# Reading a Minibinder Interface on a Kuenenia DUF4878 Protein

The binder covers a surface formed by a phenylalanine-rich loop near the target's N terminus, a helical patch and a neighboring stretch of strand. The target is a DUF4878 domain-containing protein from Kuenenia, possibly just one domain of it, and the binder is an 86-residue helical miniprotein.

Target sequence: MMRMGFLLWFVFFIFIFSNRLNAQEIPPDDLLYENVMSETLVPFFTACKNGDVEAITEYISDDMYEKNKVLLEQNKEYPEFLRNFYRDAIFQEEKIVKSEETIFVNVIVTFPGGYQSVAEYRLNERESKAGNTVWKITDLVNNSY

Starting binder: MEEEEEEEREIPEALLSAQFRFDFLAAQGRLTKEKALEILREAIERLEKEPNVPENFIEMLKFLESFVEKMSEEELSEFLKSAFSR

Computed backbone of the complex, before any changes:
């Protein structure tokens, strides 16, 4: 997988070049879907719209965290930017599948005027600060989709 | 169920070009502060001339321009190294 400097273009410059997920991918059952959406993705999108950088940091890990940590932790203007940028945005999951230990979600962000950014969110189970296992966003990839 | 149809629109070419140029030079360790600002400012100028571009796209580029402008050359270099994972 190529790594690109998407930190400055967080969720914005996402091209779909990927093949579709292979036929061995299995849709999650209803409980898994609800856990991923309610525990992680919906709160993450809400945190983005609120500019809540502390909350955002709790829902991400691995490459997703490393790529974004400077803006999230060090830029005092980033919370206001997030609120303004995502104010009228609509987040929609389009496809959710699980392959091995990873959940893949195609997320469409629609901006005013019908402009869309599409990304593949990758989630894995990780330990929270409380020590329980939760789903976290571990990567955001444009070349897979 | 009856909504006004919004056309799906591709990301403006000015943004794609800016992203490519920025990322390409950054990955090679060749992105200076001056060049980064030039790329961002050119993209802003191009988008301001395009009809119907959402204001938040222009504001995003202005945020990035300000972010880069406030950095020293050394700070920008460290930021880019962190973002590109060596």
């Amino acid at each position: 997988m190529m790594r690109m400097g998407f930190l400055l273009w967080f969720v914005f410059f996402i091209f779909i070049f990927s093949n579709r997920l292979n036929a061995q991918e299995i849709p999650p059952d209803d409980l898994l879907y609800e856990n991923v959406m309610s525990e992680t993705l919906v709160p993450f999108f809400t945190a983005c719209k609120n500019g809540d950088v502390e909350a955002i940091t709790e829902y991400i890990s691995d490459d997703m965290y490393e790529k974004n940590k400077v803006l999230l932790e060090q830029n005092k203007e980033y919370p206001e930017f997030l609120r303004n940028f995502y104010r009228d945005a609509i987040f929609q999951e389009e496809k959710i599948v699980k392959s091995e230990e990873t959940i893949f979600v195609n997320v469409i962000v629609t901006f005013p005027g019908g402009y869309q950014s599409v990304a593949e969110y990758r989630l894995n189970e990780r330990e929270s600060k409380a020590g329980n296992t939760v789903w976290k966003i571990t990567d955001l990839v444009n070349n897979s989709y | 169920m009856e909504e006004e149809e919004e056309e799906e629109r591709e990301i403006p070419e000015a943004l794609l070009s800016a992203q490519f140029r920025f990322d390409f030079l950054a990955a090679q360790g060749r992105l200076t502060k001056e060049k980064a600002l030039e790329i961002l400012r050119e993209a802003i100028e191009r988008l301001e001339k395009e009809p119907n571009v959402p204001e938040n796209f222009i504001e995003m580029l202005k945020f990035l321009e300000s972010f880069v402008e406030k950095m020293s050359e050394e700070e920008l270099s460290e930021f880019l190294k962190s973002a590109f994972s060596r």

All structures and binding effects here are computed, and none is measured. Every substitution is made in the binder, and each variant is compared with the template, the best design up to that point.

## Variant 1

Q: What follows from P to A at position 12, F to Y at position 22 and F to L at position 63?

A: The combination is predicted to weaken binding, so the template stays. Binder F63, on helix 3, lies against target L71, N75, E77, Y78 and F81, whereas leucine meets N84 in a different binding arrangement. Alanine gives up the proline's contact with target Y115, and position 22 only grazes the target either way. Losing the large ring may matter, but the substitutions cannot be separated.

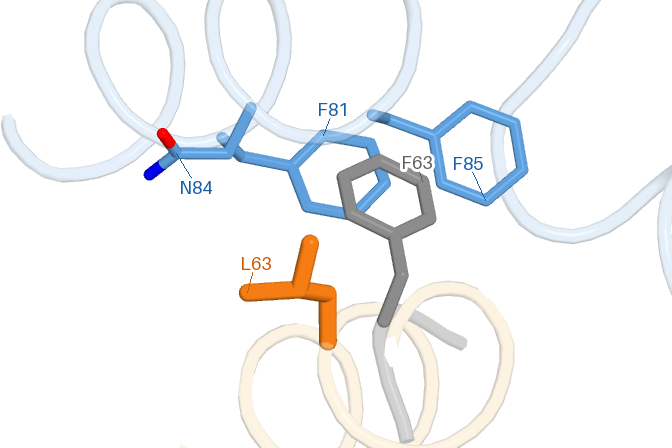
F to L at position 63 near target F81, N84 and F85, with the old binder overlaid on the new pose, the old side chain gray, the new one orange and target residues blue. In every panel, a dashed line is a polar contact in that particular model; only those that persist from model to model count as bonds in the text.

## Variant 2

Q: How does A to I at position 83 fare?

A: Predicted affinity holds about level, and the template is kept. On helix 4, alanine touches target L7, while isoleucine merely brushes M4, W9 and K67. The binder moves, and its L64 and F67 leave target L8, so the extra bulk seems to buy no better fit.

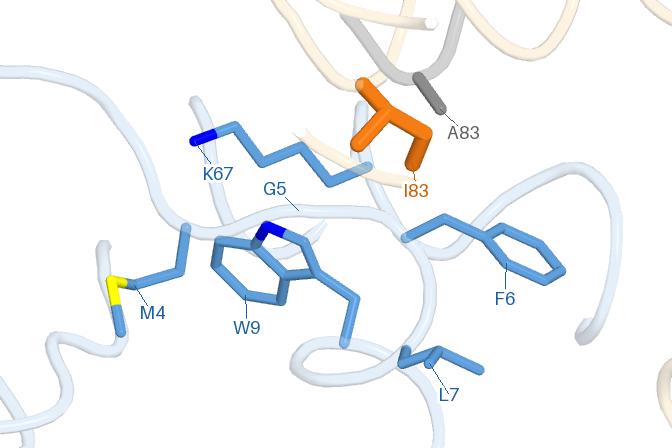
A to I at position 83 beside target M4, L7, W9 and K67.

## Variant 3

Q: What does the charge reversal E to R at position 8 do?

A: The calculation has no real preference, leaving the template in place. Both loop side chains rest against target Q116. Arginine adds a hydrogen bond to it, which may be worth little where water competes.

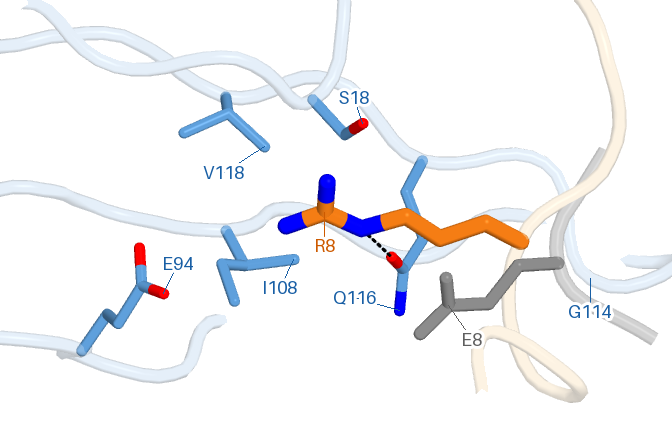
E to R at position 8 near target G114 and Q116.

## Variant 4

Q: What happens with N to Y at position 56 and F to D at position 57?

A: The pair is strongly disfavored by the calculation and is dropped. In helix 3 of the template, N56 hydrogen-bonds to the backbone of target F85, and F57 sits against target F111 and Y115. The variant cannot be placed reliably. Burying a carboxylate among aromatic rings is a plausible cause, though the tyrosine may contribute.

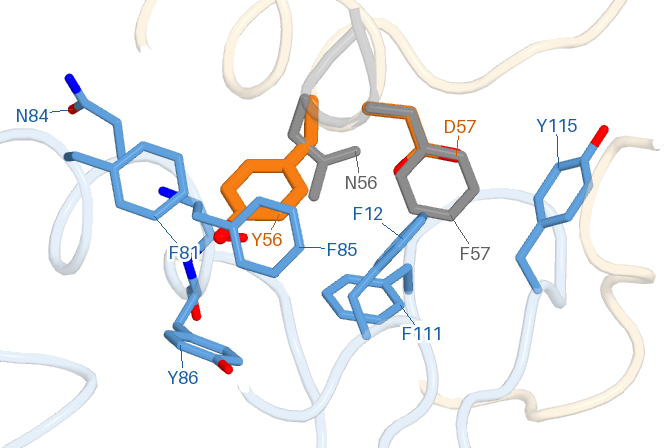
N to Y at position 56 and F to D at position 57, overlaid on the earlier pose near target F85, F111 and Y115.

## Variant 5

Q: Does Q to H at position 19 make a difference?

A: It comes out roughly even in the prediction and is not adopted. As the binder shifts, this helix 1 position exchanges target F13 for F12, apparently an equal trade.

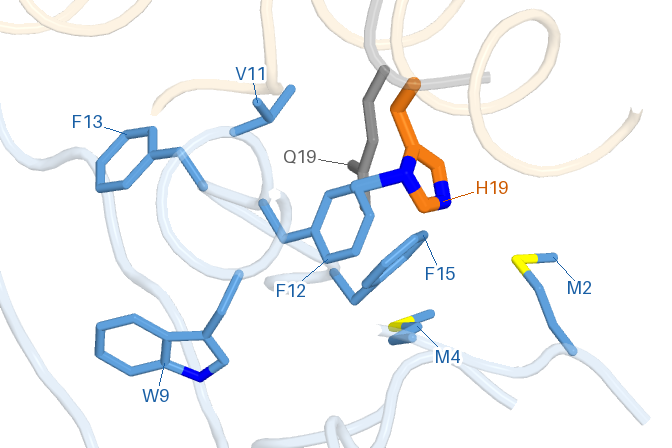
Q to H at position 19 near target F12 and F13.

## Variant 6

Q: What about L to Q at position 16 with F to L at position 22?

A: Predicted affinity hardly moves, so the template stands. On helix 1, position 16 loses a faint contact with target F15, while position 22 goes from skimming target W9 to resting on F6. Binder D23 gains a hydrogen bond to the target backbone, but binder L64 and F67 lose target L8. The gains and losses may cancel.

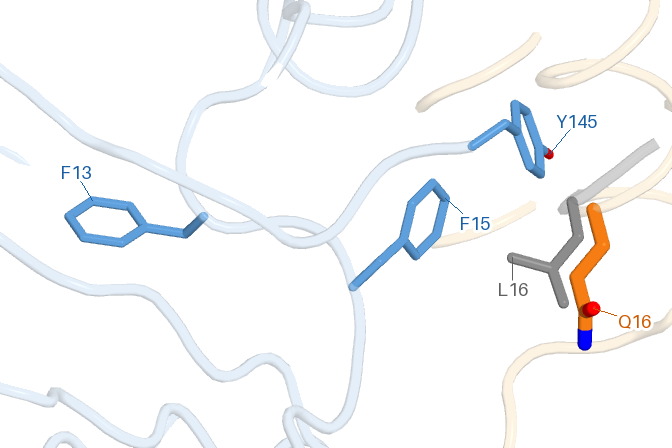
L to Q at position 16 near target F13 and F15.

## Variant 7

Q: What is the effect of D to S at position 23?

A: The prediction is essentially unchanged, as is the template. The helix 1 aspartate only skims target M4, F6 and W9, and serine makes no lasting contact, so there seems to be little to lose.

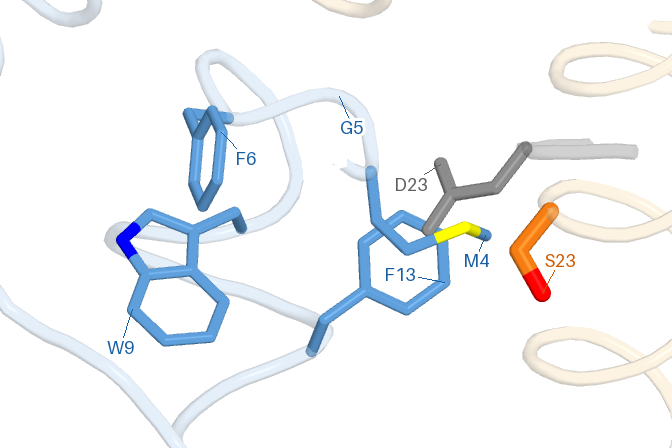
D to S at position 23 near target M4, F6 and W9.

## Variant 8

Q: How do D to S at position 23, M to L at position 60 and A to I at position 83 fare together?

A: They are predicted to strengthen binding, and all three enter the template. On helix 3, leucine keeps methionine's contacts with target F81 and F85 and exchanges F12 for F15 and F17. Binder S23 meets target W9, I83 grazes target K67, and R9 gains a backbone hydrogen bond with target Q116. The other two substitutions are neutral alone, which hints that leucine suits this aromatic patch, but it is never tested by itself.

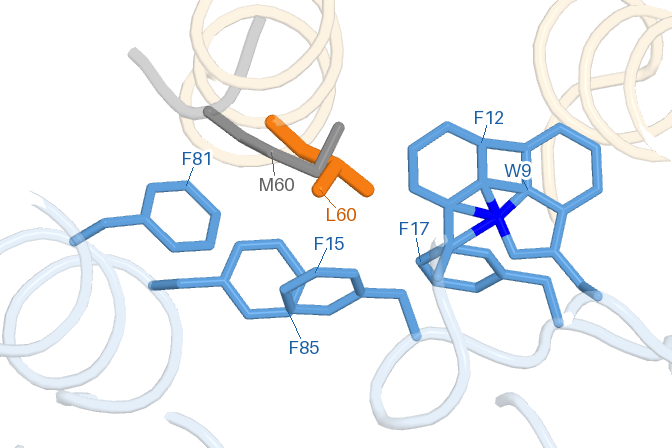
M to L at position 60 among target F15, F17, F81 and F85.

## Variant 9

Q: What results from L to Q at position 16 and N to R at position 56?

A: Predicted affinity rises, and both are carried forward. Arginine retains the hydrogen bond to the backbone of target F85, adds one to the backbone of R87, and lies along F111 and P112. Position 16 loses target F17. Arginine's long reach and polar tip offer a likely explanation, although the pair shares the credit.

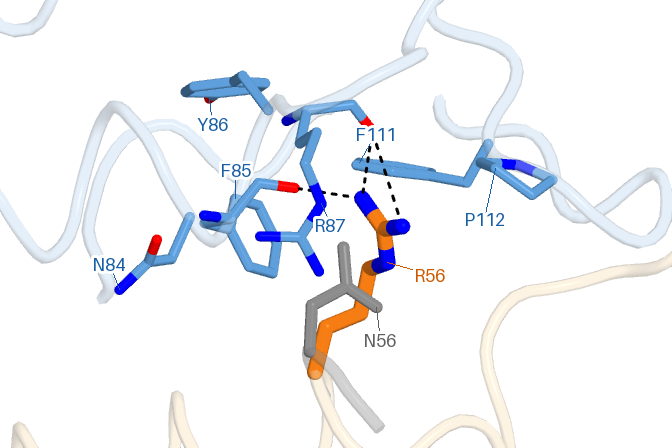
N to R at position 56 near target F85, R87, F111 and P112.

## Variant 10

Q: Where do R to Q at position 56 and F to K at position 63 lead?

A: This variant comes out far behind in the prediction and is set aside. The binder docks differently, and glutamine keeps target P112 but loses the backbone hydrogen bonds. Lysine leaves the helical patch that held the phenylalanine and lands by target N84, near the like charge of R87. Either change could be costly.

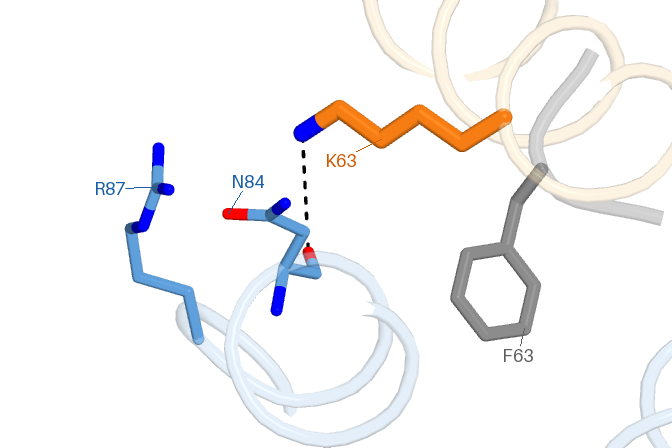
F to K at position 63 near target N84 and R87, with the old binder overlaid on the new pose.

## Variant 11

Q: How does Q to K at position 19 compare?

A: The calculation disfavors it, so glutamine stays. Glutamine now contacts target W9, F12 and F15, while lysine contacts F6 and W9, and binder I11 slips off target Q116. Since histidine is tolerated earlier, a full positive charge may be what this oily loop accepts poorly.

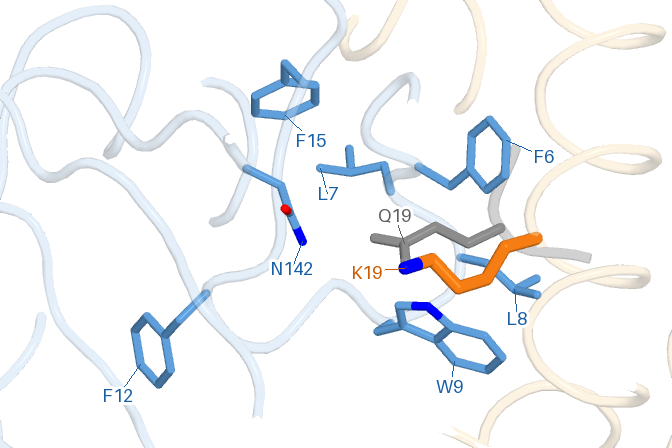
Q to K at position 19 near target F6, W9, F12 and F15.

## Variant 12

Q: What comes of A to E at position 18, F to H at position 57 and L to V at position 80?

A: Predicted affinity falls sharply, no dependable complex emerges, and the template is retained. There, binder A18 only brushes target F12 and L80 has no stable contact, whereas F57 nestles against target F85, F111 and Y115. The more polar histidine is the leading suspect, though it is not isolated.

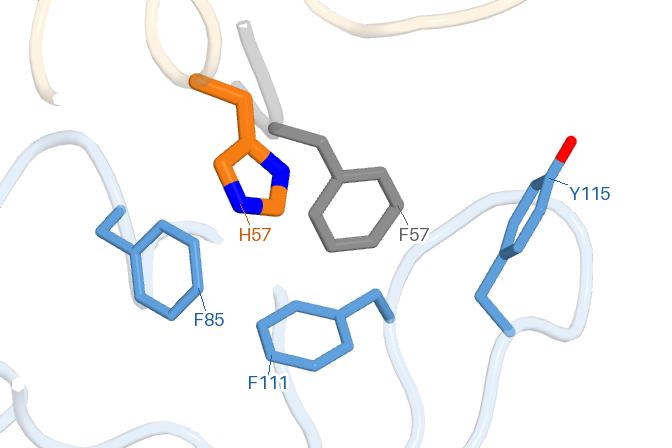
F to H at position 57, overlaid on the earlier pose near target F85, F111 and Y115.

## Variant 13

Q: What does L to M at position 64 do?

A: It is favored by the calculation and becomes the template. Leucine on helix 3 contacts target F12 and F13, yet methionine has no persistent partner after the binder shifts. The contacts do not explain this gain.

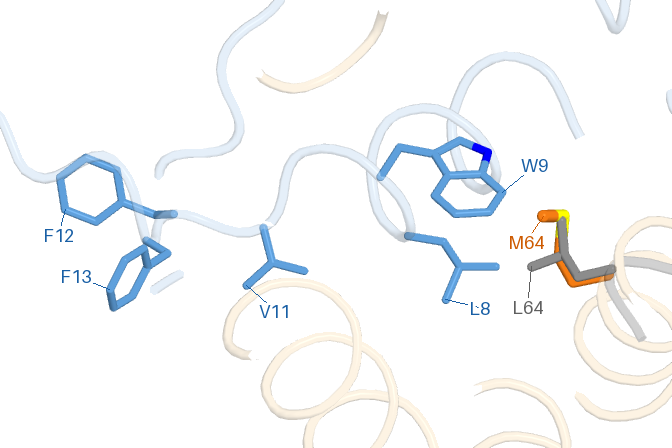
L to M at position 64 near target F12 and F13.

## Variant 14

Q: How do I to V at position 11 and F to Y at position 79 perform?

A: They come out behind in the prediction, and neither is kept. The shorter valine loosens the binder loop's hold on target Q116. On helix 4, position 79 leaves target V70 as tyrosine hydrogen-bonds to the backbone of target G5 and F6. Binder F63 and F67 also lose contacts with the helical patch, which the new bonds may fail to repay.

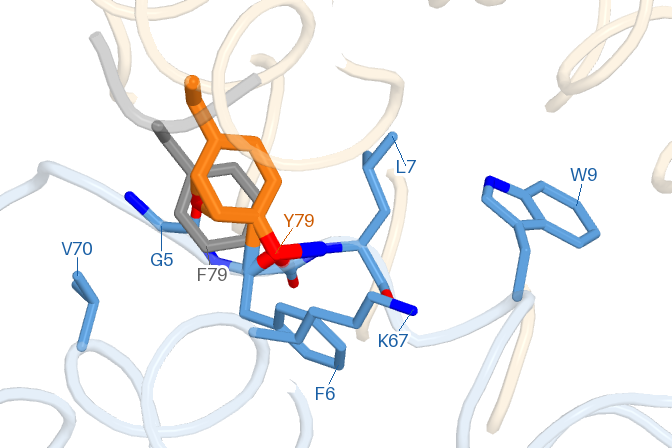
F to Y at position 79 near target G5, F6 and V70.

## Variant 15

Q: What follows from E to R at position 8 with S to R at position 66?

A: The pair comes out ahead in the prediction and joins the template. Position 8 stays against target Q116. On helix 3, S66 has no regular partner, but arginine forms a salt bridge with target E77. Because the position 8 substitution is neutral on an earlier template, the bridge is the likelier contributor, though this is an inference.

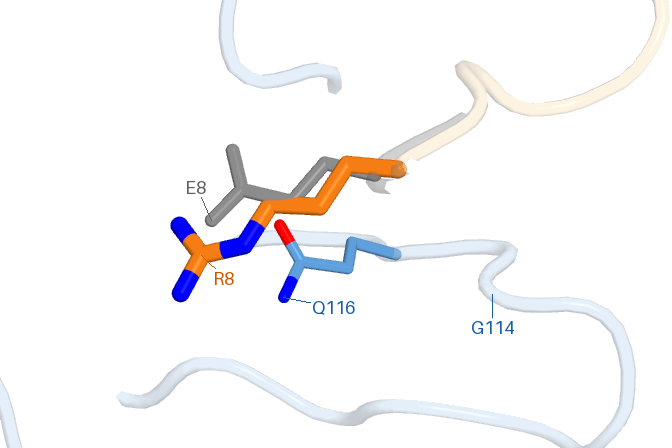
E to R at position 8 near target G114 and Q116.

## Variant 16

Q: What happens with A to V at position 18 and F to L at position 57?

A: They are predicted to weaken binding greatly and are discarded. The binder adopts another arrangement, in which leucine keeps target Y115 but loses F85 and F111. Position 18 forfeits only a glancing contact with target F10. This suggests that hydrophobicity alone cannot replace the ring at position 57.

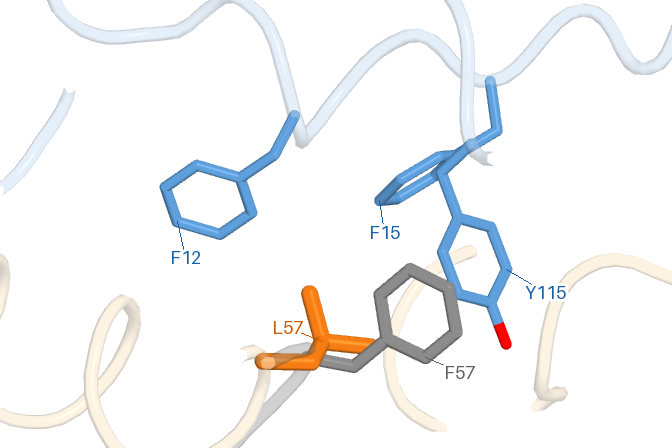
F to L at position 57 near target F12, F15 and Y115, with the old binder overlaid on the new pose.

## Variant 17

Q: How does S to I at position 82 fare?

A: Predicted affinity falls steeply, so serine remains. This helix 4 position goes from grazing target K67 to pressing on N68. The binder shifts, and its Q19 and F22 lose target F10, along with the hydrogen bond from Q19 to the backbone of target W9. The branched side chain may lever the binder out of position.

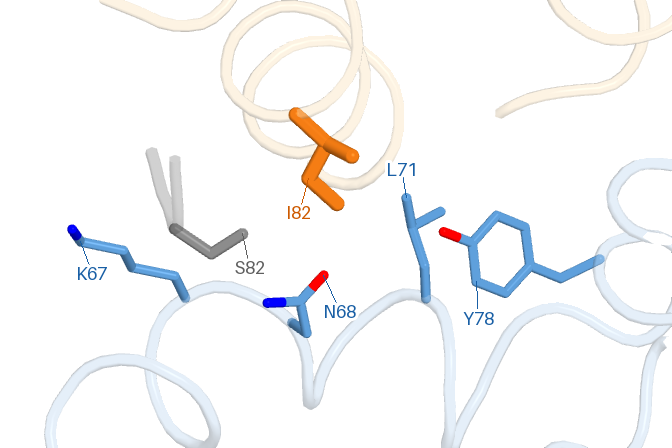
S to I at position 82 near target K67 and N68, with the old binder overlaid on the new pose.

## Variant 18

Q: What is the effect of L to R at position 60?

A: The calculation strongly disfavors it, and leucine is retained. Leucine sits among target F10, V11, F81 and F85, while the arginine variant finds no convincing placement. Methionine also fits here, so the likely problem is a charge in a nonpolar pocket.

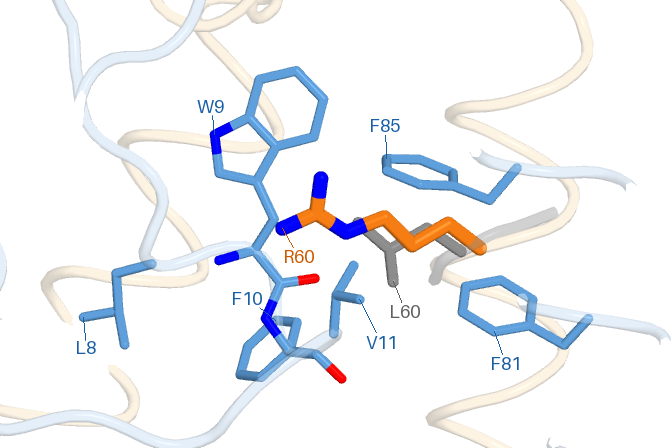
L to R at position 60, overlaid on the earlier pose near target F10, V11, F81 and F85.

## Variant 19

Q: What about F to L at position 57 with E to R at position 59?

A: The pair comes out well behind in the prediction, with no trustworthy docking, and the template stays. Binder E59 on helix 3 scarcely reaches target F81, so losing the ring that meets target F85, F111 and Y115 seems the more probable cause.

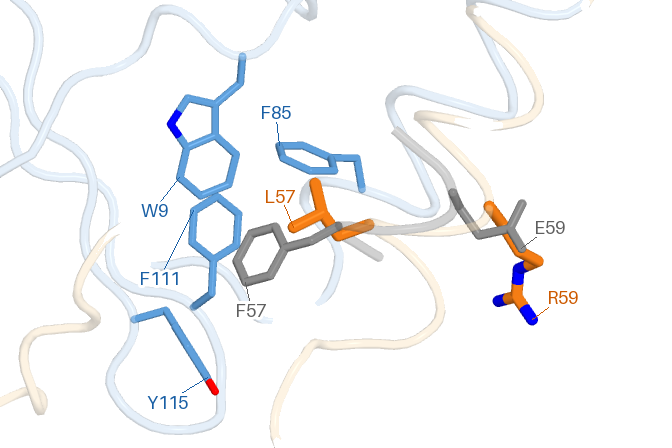
F to L at position 57 and E to R at position 59, overlaid on the earlier pose near target F85, F111 and Y115.

## The resulting design

Variant 15 is the best overall, far ahead of the start in the prediction and with a confidently modelled interface. It carries R8, Q16, S23, R56, L60, M64, R66 and I83.

Final binder: MEEEEEERREIPEALQSAQFRFSFLAAQGRLTKEKALEILREAIERLEKEPNVPERFIELLKFMERFVEKMSEEELSEFLKSIFSR

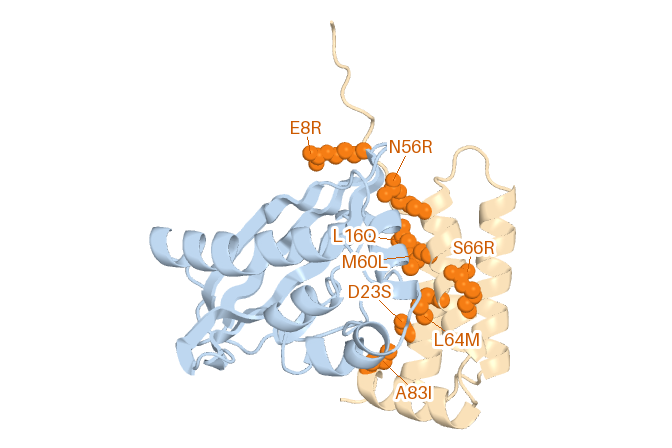
The final complex, with the target pale blue, the binder pale orange and side chains that differ from the start as orange spheres.

## What this target wants

The predictions favor a nonpolar core on binder helix 3: phenylalanine at 57 against target F85, F111 and Y115, leucine at 60 against F81 and F85, and phenylalanine at 63 in the helical patch around Y78. Every variant replacing F57 or F63 falls behind, although each carries other substitutions too.

At the rim, the favored designs have arginine at 56 reaching the target backbone and arginine at 66 pairing with target E77. The binder's opening loop runs along the target strand, with backbone hydrogen bonds from R9 and side-chain contacts from I11 and P12.

Against the target's N-terminal loop, the calculation favors methionine at 64 and an uncharged residue at 19. In the final model, binder M64 touches target F10 and F13, and binder Q19 hydrogen-bonds to the loop's backbone. Partners in this loop change often between models, so those details are less certain.

The predictions argue against charge at 60, lysine at 19, a bulky branched residue at 82, and giving up the rings at 57 and 63.